Scientist: The target is an EfeO-type cupredoxin-like domain-containing protein from Methylocystis echinoides, with this sequence: MCDPAAASTTVVIEKFAFSPAEISAPVGARILFLNRDQAPHAVVGENVNGEVFHSQEHIEEDGTYSVELTTPGEIEFHCGVHSAMKGRITVSK

The starting nanobody, numbered sequentially along its chain, is: QVQLVESGGGLVQAEGSLRLSCLVSGDLFHIGSLGWYRQAPGKQREFVARIGSLGSIAYADSVRGRFTISKDNSKKTLYLQMGSLQPEDTAVYYCRLLDLYEYWGQGTQVTVSS

Folding the sequences together gives this model.
């Protein structure tokens, strides 16, 4: 699904935080997580249907992880390594 | 290491109620997403309900309005109050904690007779 016109949003992981931590995007959009910290991070999230996505392993410095939004509703996500790092995606139809 | 122990399953008549409990050992109780899944014979494990890491609650459509998920932070216990039970709710119910990894309990059998 590499389409130059496809909707996408980048979440930067920096200073032990997601930026932005609150995202709104339509169904079909992709969220790209980019780690700018030297420390490794992880992304674990869950939609309203209990479908889980996670960056299986750590996202190293300058590494990326992406997820496609398939279900309208709220997604909560966090860093599995640093529990205080949390965020939310609101997926619109 | 975290352990999840379910209890409260059993045999119940249709339209009856049960309350499941899941005791979570360790501090991960406060960090991750907590949820209930179930697996009926011959079917894949399916989502039932969760309390997310930010505290939001979601239910599968098949149980919305009948089941209520809750937790007691002081007891590190996750609950599932199941009402208006039907034979189709018969399954092994699993407690799950989602952090970096998924942690699962052993399951507790719920059987709903007609």
């Amino acid at each position: 699904m590499c389409d130059p016109a496809a909707a996408s949003t980048t979440v930067v992981i920096e200073k032990f935080a997601f930026s932005p931590a609150e995202i709104s995007a339509p169904v079909g959009a992709r969220i790209l997580f980019l780690n700018r910290d030297q420390a490794p991070h992880a992304v674990v999230g869950e939609n309203v249907n209990g479908e889980v996505f996670h960056s299986q392993e750590h996202i190293e410095e300058d590494g990326t992880y992406s997820v496609e939004l398939t279900t309208p509703g709220e997604i909560e996500f966090h860093c599995g390594v640093h529990s205080a790092m949390k965020g939310r995606i609101t997926v619109s139809k | 290491q975290v352990q999840l122990v379910e209890s409260g399953g059993g045999l119940v008549q249709a339209e009856g109620s049960l309350r499941l409990s899941c005791l979570v050992s360790g501090d991960l109780f406060h960090i991750g997403s907590l949820g209930w899944y179930r697996q009926a014979p011959g079917k894949q494990r399916e989502f039932v309900a969760r309390i997310g890491s930010l505290g939001s609650i979601a239910y599968a459509d098949s149980v919305r309005g009948r089941f209520t998920i809750s937790k007691d932070n002081s007891k590190k216990t996750l609950y599932l109050q199941m009402g208006s039970l039907q034979p189709e709710d018969t399954a092994v119910y699993y407690c799950r904690l989602l952090d970096l990894y998924e942690y699962w309990g052993q399951g507790t059998q719920v059987t709903v007779s007609s």

Colleague: All structures and binding outcomes here are computed predictions, not assay measurements.

Scientist: Does S56G, in the binder's CDR2, hurt binding? The starting design has no reliable pose, so Ser56 has no contacts to go by.

Colleague: No, it is predicted to help, and this variant becomes the parent. The backbone of Gly56 now hydrogen-bonds to Glu76, on a target strand. Glycine allows backbone angles that other residues resist, which may help the loop settle there.

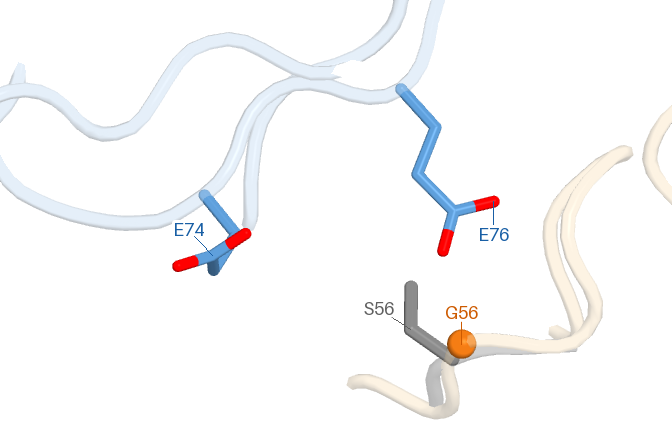
S56G beside target Glu74 and Glu76, with the old side chain in gray, the new in orange and target residues in blue. Each close-up shows one of several predicted models, with close polar atoms joined by dashes; only those that persist from model to model count as bonds in the text.

Scientist: Would G52Y/E102L bind better or worse than the parent? Gly52 in CDR2 grazes the target's Glu76, and Glu102 in CDR3 grazes its Val52.

Colleague: Much worse, by prediction, and no convincing pose remains. A tyrosine ring may not fit where glycine sits, but this pair cannot tell us which change is responsible.

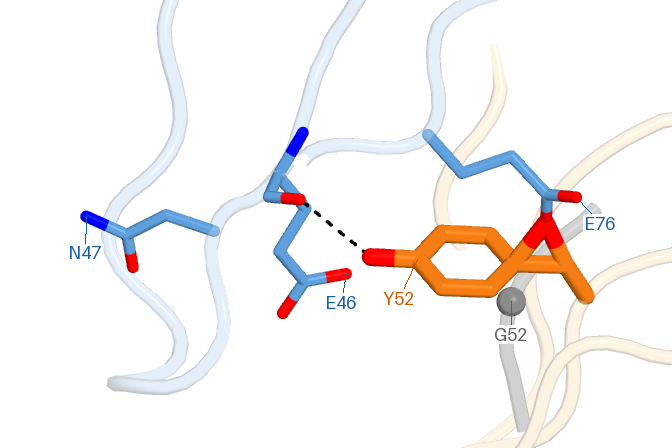
G52Y with target Glu46, Asn47 and Glu76.

Scientist: Suppose S33K is introduced in CDR1, where Ser33 hydrogen-bonds to the target's Glu46. What happens to binding?

Colleague: It would probably weaken sharply, as the model no longer places the binder reliably. Lysine complements glutamate in charge, but it is likely too long for a spot where a small hydroxyl already reaches its partner.

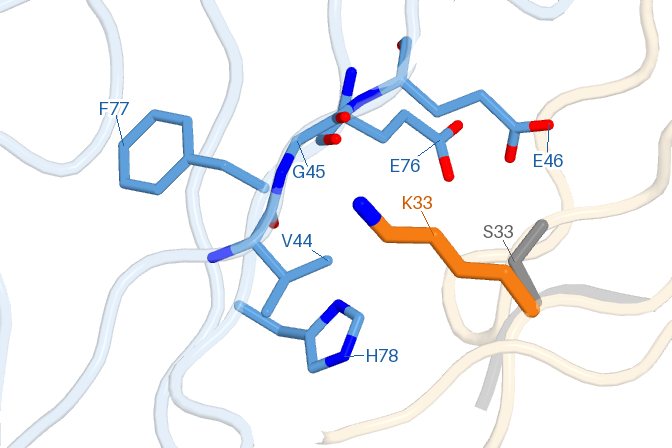
S33K overlaid on the parent's pose, near target Val44, Glu46, Glu76 and His78.

Scientist: Where does L54P land relative to the parent? Leu54 in CDR2 lies against the target's Glu76, Lys86 and Arg88, and its backbone hydrogen-bonds to Glu76.

Colleague: Far below it in predicted binding, with no dependable pose. Proline has no amide hydrogen to donate and restricts the backbone, so it probably upsets the loop's bonding to the target strand.

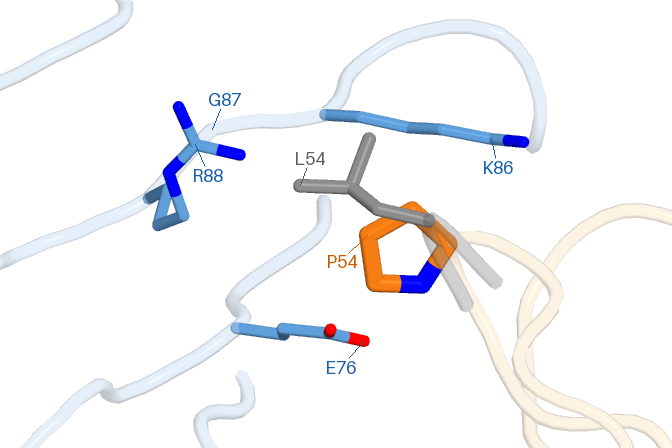
L54P with target Glu76, Lys86, Gly87 and Arg88.

Scientist: Is binding lower or higher after I31H/D99L? Ile31 in CDR1 rests on the target's Ser83, while Asp99 in CDR3 only brushes its Val44, His78 and Gly80.

Colleague: Much higher in the prediction, and both changes enter the parent. His31 keeps the contact with Ser83, in a target loop, and adds a hydrogen bond that isoleucine's side chain cannot make. Leu99 forms a backbone hydrogen bond to the target's His78. Either or both could account for the gain.

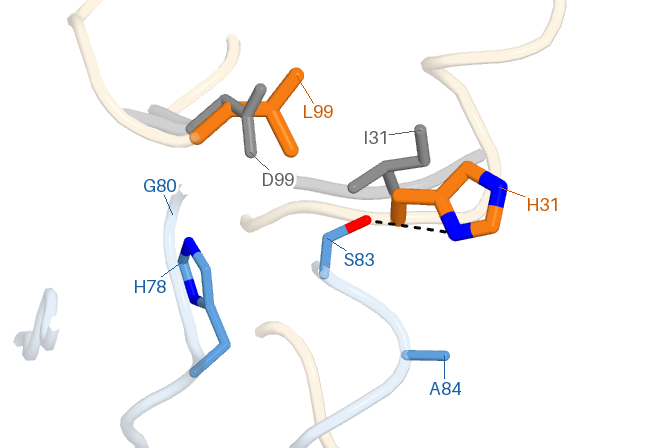
I31H/D99L with target His78, Gly80, Ser83 and Ala84.

Scientist: Does L54V/G55V in CDR2 favour binding or disfavour it? Leu54 has its backbone bond to the target's Glu76 and touches Glu76, Lys86, Gly87 and Arg88. Gly55 just skims Glu76.

Colleague: The model strongly disfavours it. Val54 keeps the bond but loses Gly87 and Arg88, while Val55 meets the target's Glu74, Glu76 and Arg88. Nearby, the binder's Gly56 loses its bond to Glu76, and its Ser53 bonds to Lys86 by side chain instead of backbone. Two adjacent branched residues may distort the turn, at a cost the new packing cannot repay.

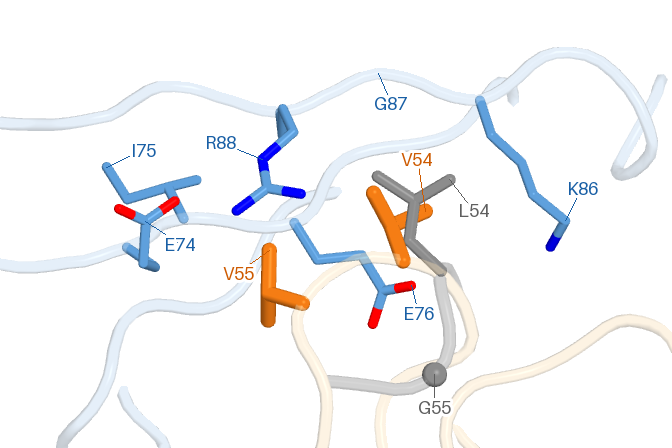
L54V/G55V with target Glu74, Glu76, Lys86 and Arg88.

Scientist: Does the reversal G56S hurt binding? Gly56 contributes only its backbone bond to the target's Glu76.

Colleague: Yes, it is predicted to hurt. Ser56 keeps that bond, adds another through its hydroxyl and packs against Glu76, so the contacts do not explain the loss. This version of the loop may simply prefer glycine's flexibility.

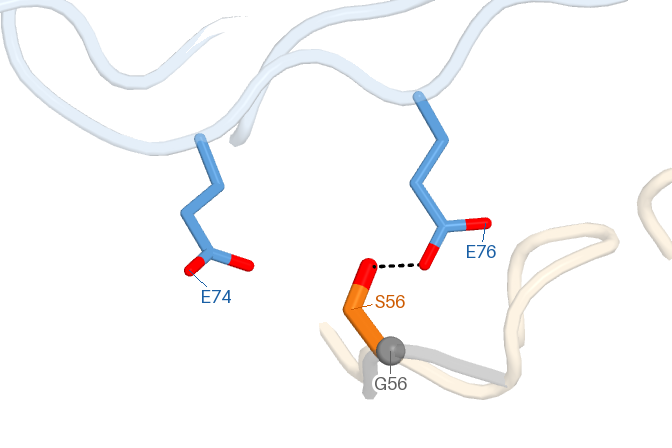
G56S with target Glu74 and Glu76.

Scientist: Would G56Q, replacing the same backbone-bonded glycine, bind better or worse than the parent?

Colleague: Far worse, in the model. Gln56 retains the backbone bond and lies against the target's Glu76, so again no missing contact accounts for it. A longer side chain may be harder still for this turn to accommodate.

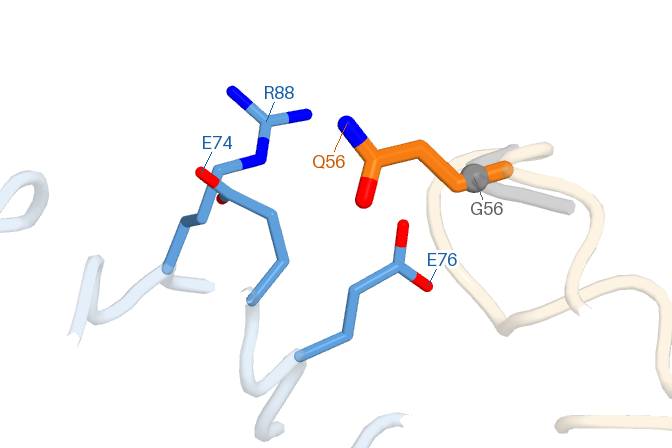
G56Q with target Glu74, Glu76 and Arg88.

Scientist: Suppose we take L98M in CDR3. Leu98 nestles against the target's Val44, Glu46 and Val52. What happens?

Colleague: Binding is expected to weaken greatly, and the pose becomes uncertain. Methionine is also hydrophobic, but unbranched and more flexible. The patch formed by those strand residues seems to need leucine's shape as well as its nonpolar character.

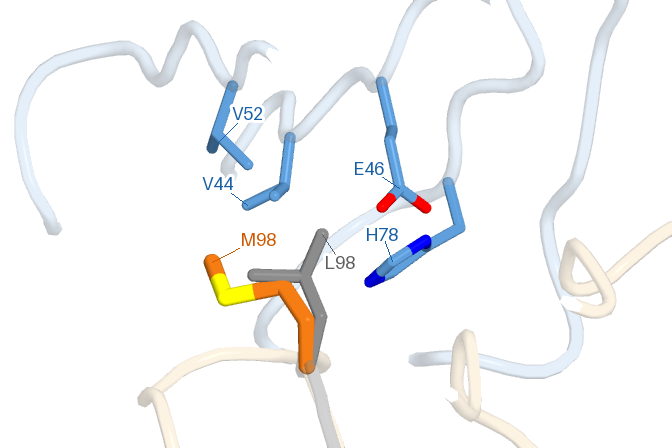
L98M overlaid on the parent's pose, near target Val44, Glu46, Val52 and His78.

Scientist: Where does G52F land? The binder's Gly52 still makes only a glancing contact with the target's Glu76.

Colleague: Far below the parent in the prediction, without a credible pose. This time the aromatic ring comes alone, which suggests that tyrosine could also explain the earlier pair's loss. A glycine with little contact may still matter because there is no room for bulk.

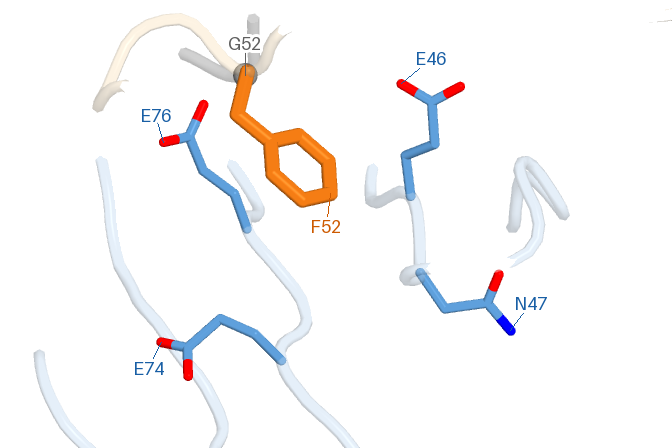
G52F with target Glu46, Asn47, Glu74 and Glu76.

Scientist: Is binding lower or higher after L99P? Leu99 in CDR3 hydrogen-bonds through its backbone to the target's His78.

Colleague: Much lower, as computed, and the binder finds no settled position. Proline removes the amide hydrogen and constrains the loop, either of which could break that backbone bond.

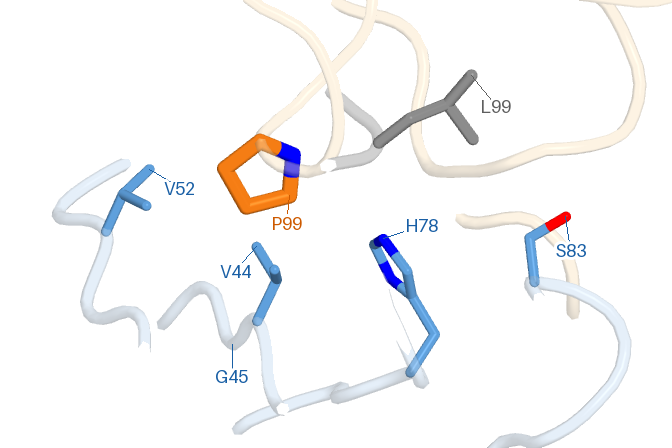
L99P overlaid on the parent's pose, near target Val44, Val52, His78 and Ser83.

Scientist: Does S53V in CDR2 favour binding or disfavour it? Ser53 makes backbone bonds to the target's Glu76 and Lys86, and leans on Lys86.

Colleague: It favours predicted binding, so the parent now carries Val53. Both backbone bonds survive, and the packing extends from Lys86 to the target's Glu76 and His78. Valine probably fills the space better, covering the nonpolar parts of those polar residues.

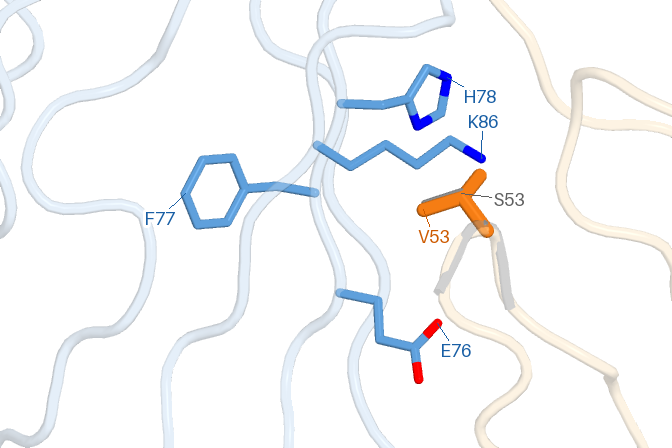
S53V with target Glu76, Phe77, His78 and Lys86.

Scientist: Does A58G/Y101H hurt binding? Ala58 in CDR2 touches the target's Val48, and Tyr101 in CDR3 both packs against and hydrogen-bonds to its Glu57.

Colleague: No, predicted binding is essentially unchanged, and the parent stays. Both smaller residues keep only faint contact with those target loops. Meanwhile the binder's Arg50 gains contact with Val48 and a salt bridge to the target's Glu76. That may compensate, or the weakened contacts may matter little.

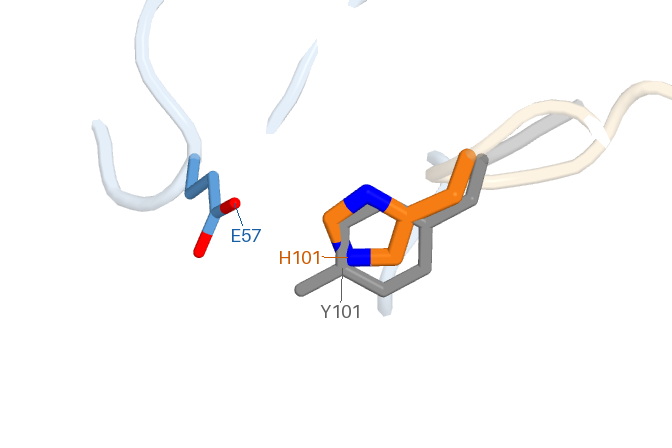
Y101H with target Glu57.

Scientist: Would L99E bind better or worse than the parent? Leu99 still has its backbone bond to the target's His78.

Colleague: Neither; the prediction is about the same, and leucine stays. Glu99 makes the same bond despite its charge. Together with the proline result, this suggests that the backbone matters more here than the side chain.

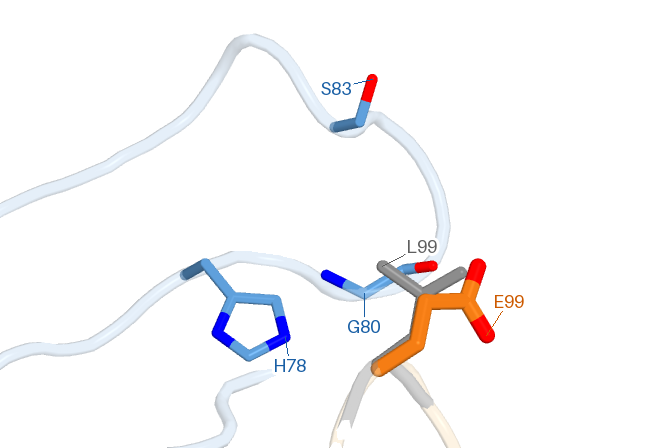
L99E with target His78, Gly80 and Ser83.

Scientist: Suppose G56S goes into the parent that has Val53. Gly56 still bonds to the target's Glu76 through its backbone. What happens?

Colleague: Probably little change at all, so glycine is kept. Ser56 preserves the backbone bond and adds one from its hydroxyl to Glu76. The earlier predicted penalty is gone, perhaps because Val53 steadies the loop. Glycine's advantage appears to depend on its neighbours.

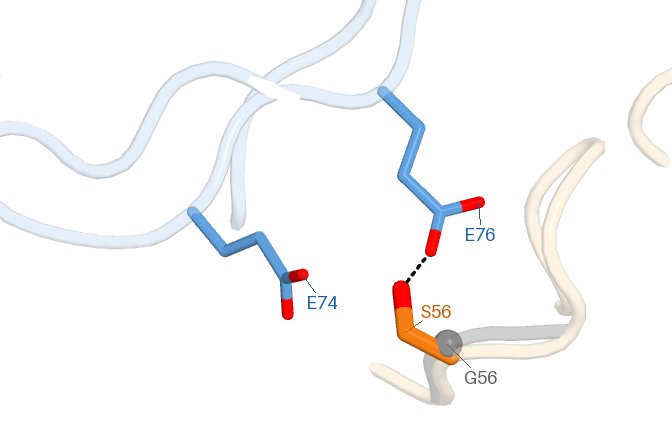
G56S in the Val53 background, with target Glu74 and Glu76.

Scientist: Where does L54P land against this parent? Leu54 has its backbone bond to the target's Glu76 and sits against Glu76, Lys86 and Arg88.

Colleague: Below it in predicted binding, though a pose survives this time. Pro54 touches the same residues but loses the bond, and the binder's Val53 loses both backbone bonds and its packing on Glu76. The binder gains a salt bridge from Arg50 to the target's Glu76, and contact from Leu99 to its Gly80. These apparently cannot replace CDR2's backbone bonding.

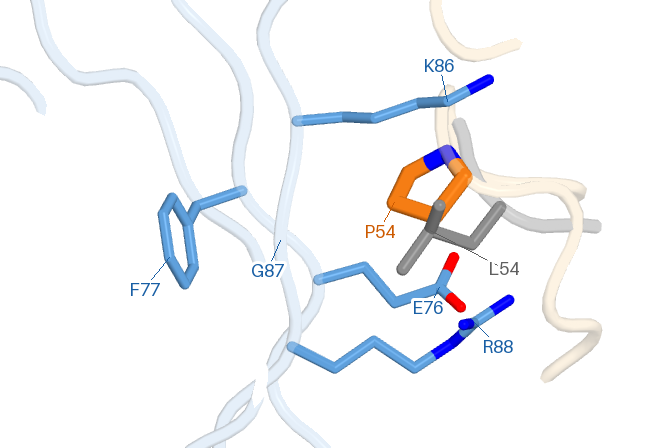
L54P in the Val53 background, with target Glu76, Phe77, Lys86 and Arg88.

Scientist: Which design is best overall?

Colleague: The one with I31H/S53V/S56G/D99L, which has a confidently modelled interface and far better predicted binding than the start: QVQLVESGGGLVQAEGSLRLSCLVSGDLFHHGSLGWYRQAPGKQREFVARIGVLGGIAYADSVRGRFTISKDNSKKTLYLQMGSLQPEDTAVYYCRLLLLYEYWGQGTQVTVSS

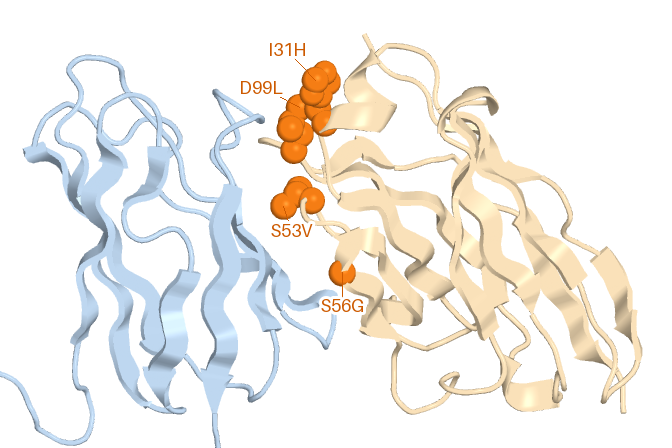
The final complex, with the target pale blue, the binder pale orange and side chains that differ from the start as orange spheres.

Scientist: What does this target want from a binder?

Colleague: Above all, the predictions favour backbone hydrogen bonds to its strands. Binder positions 53, 54 and 56 bond to the target's Glu76, position 53 also to Lys86, and positions 99 and 100 to His78 and His54 respectively. Around these bonds they favour valine at 53, leucine at 54, and glycine at 56, where serine is tolerated alongside Val53. Position 99 accepts leucine or glutamate.

They also favour the binder's Leu98 against the target's Val44 and Val52, and a small Ser33 bonding to its Glu46. That glutamate forms salt bridges with the binder's Arg50 and Arg96, though neither is varied here. The binder's His31 offers a hydrogen bond to the target's Ser83, but its benefit is seen only together with D99L. Binder positions 58 and 101 look more forgiving, at least as a pair.

The predictions argue against proline at binder positions 54 and 99, aromatic bulk at 52, lysine at 33, glutamine at 56, methionine at 98, and paired valines at 54 and 55. Added contacts seem to help only when the loops keep their fit to the target's strands.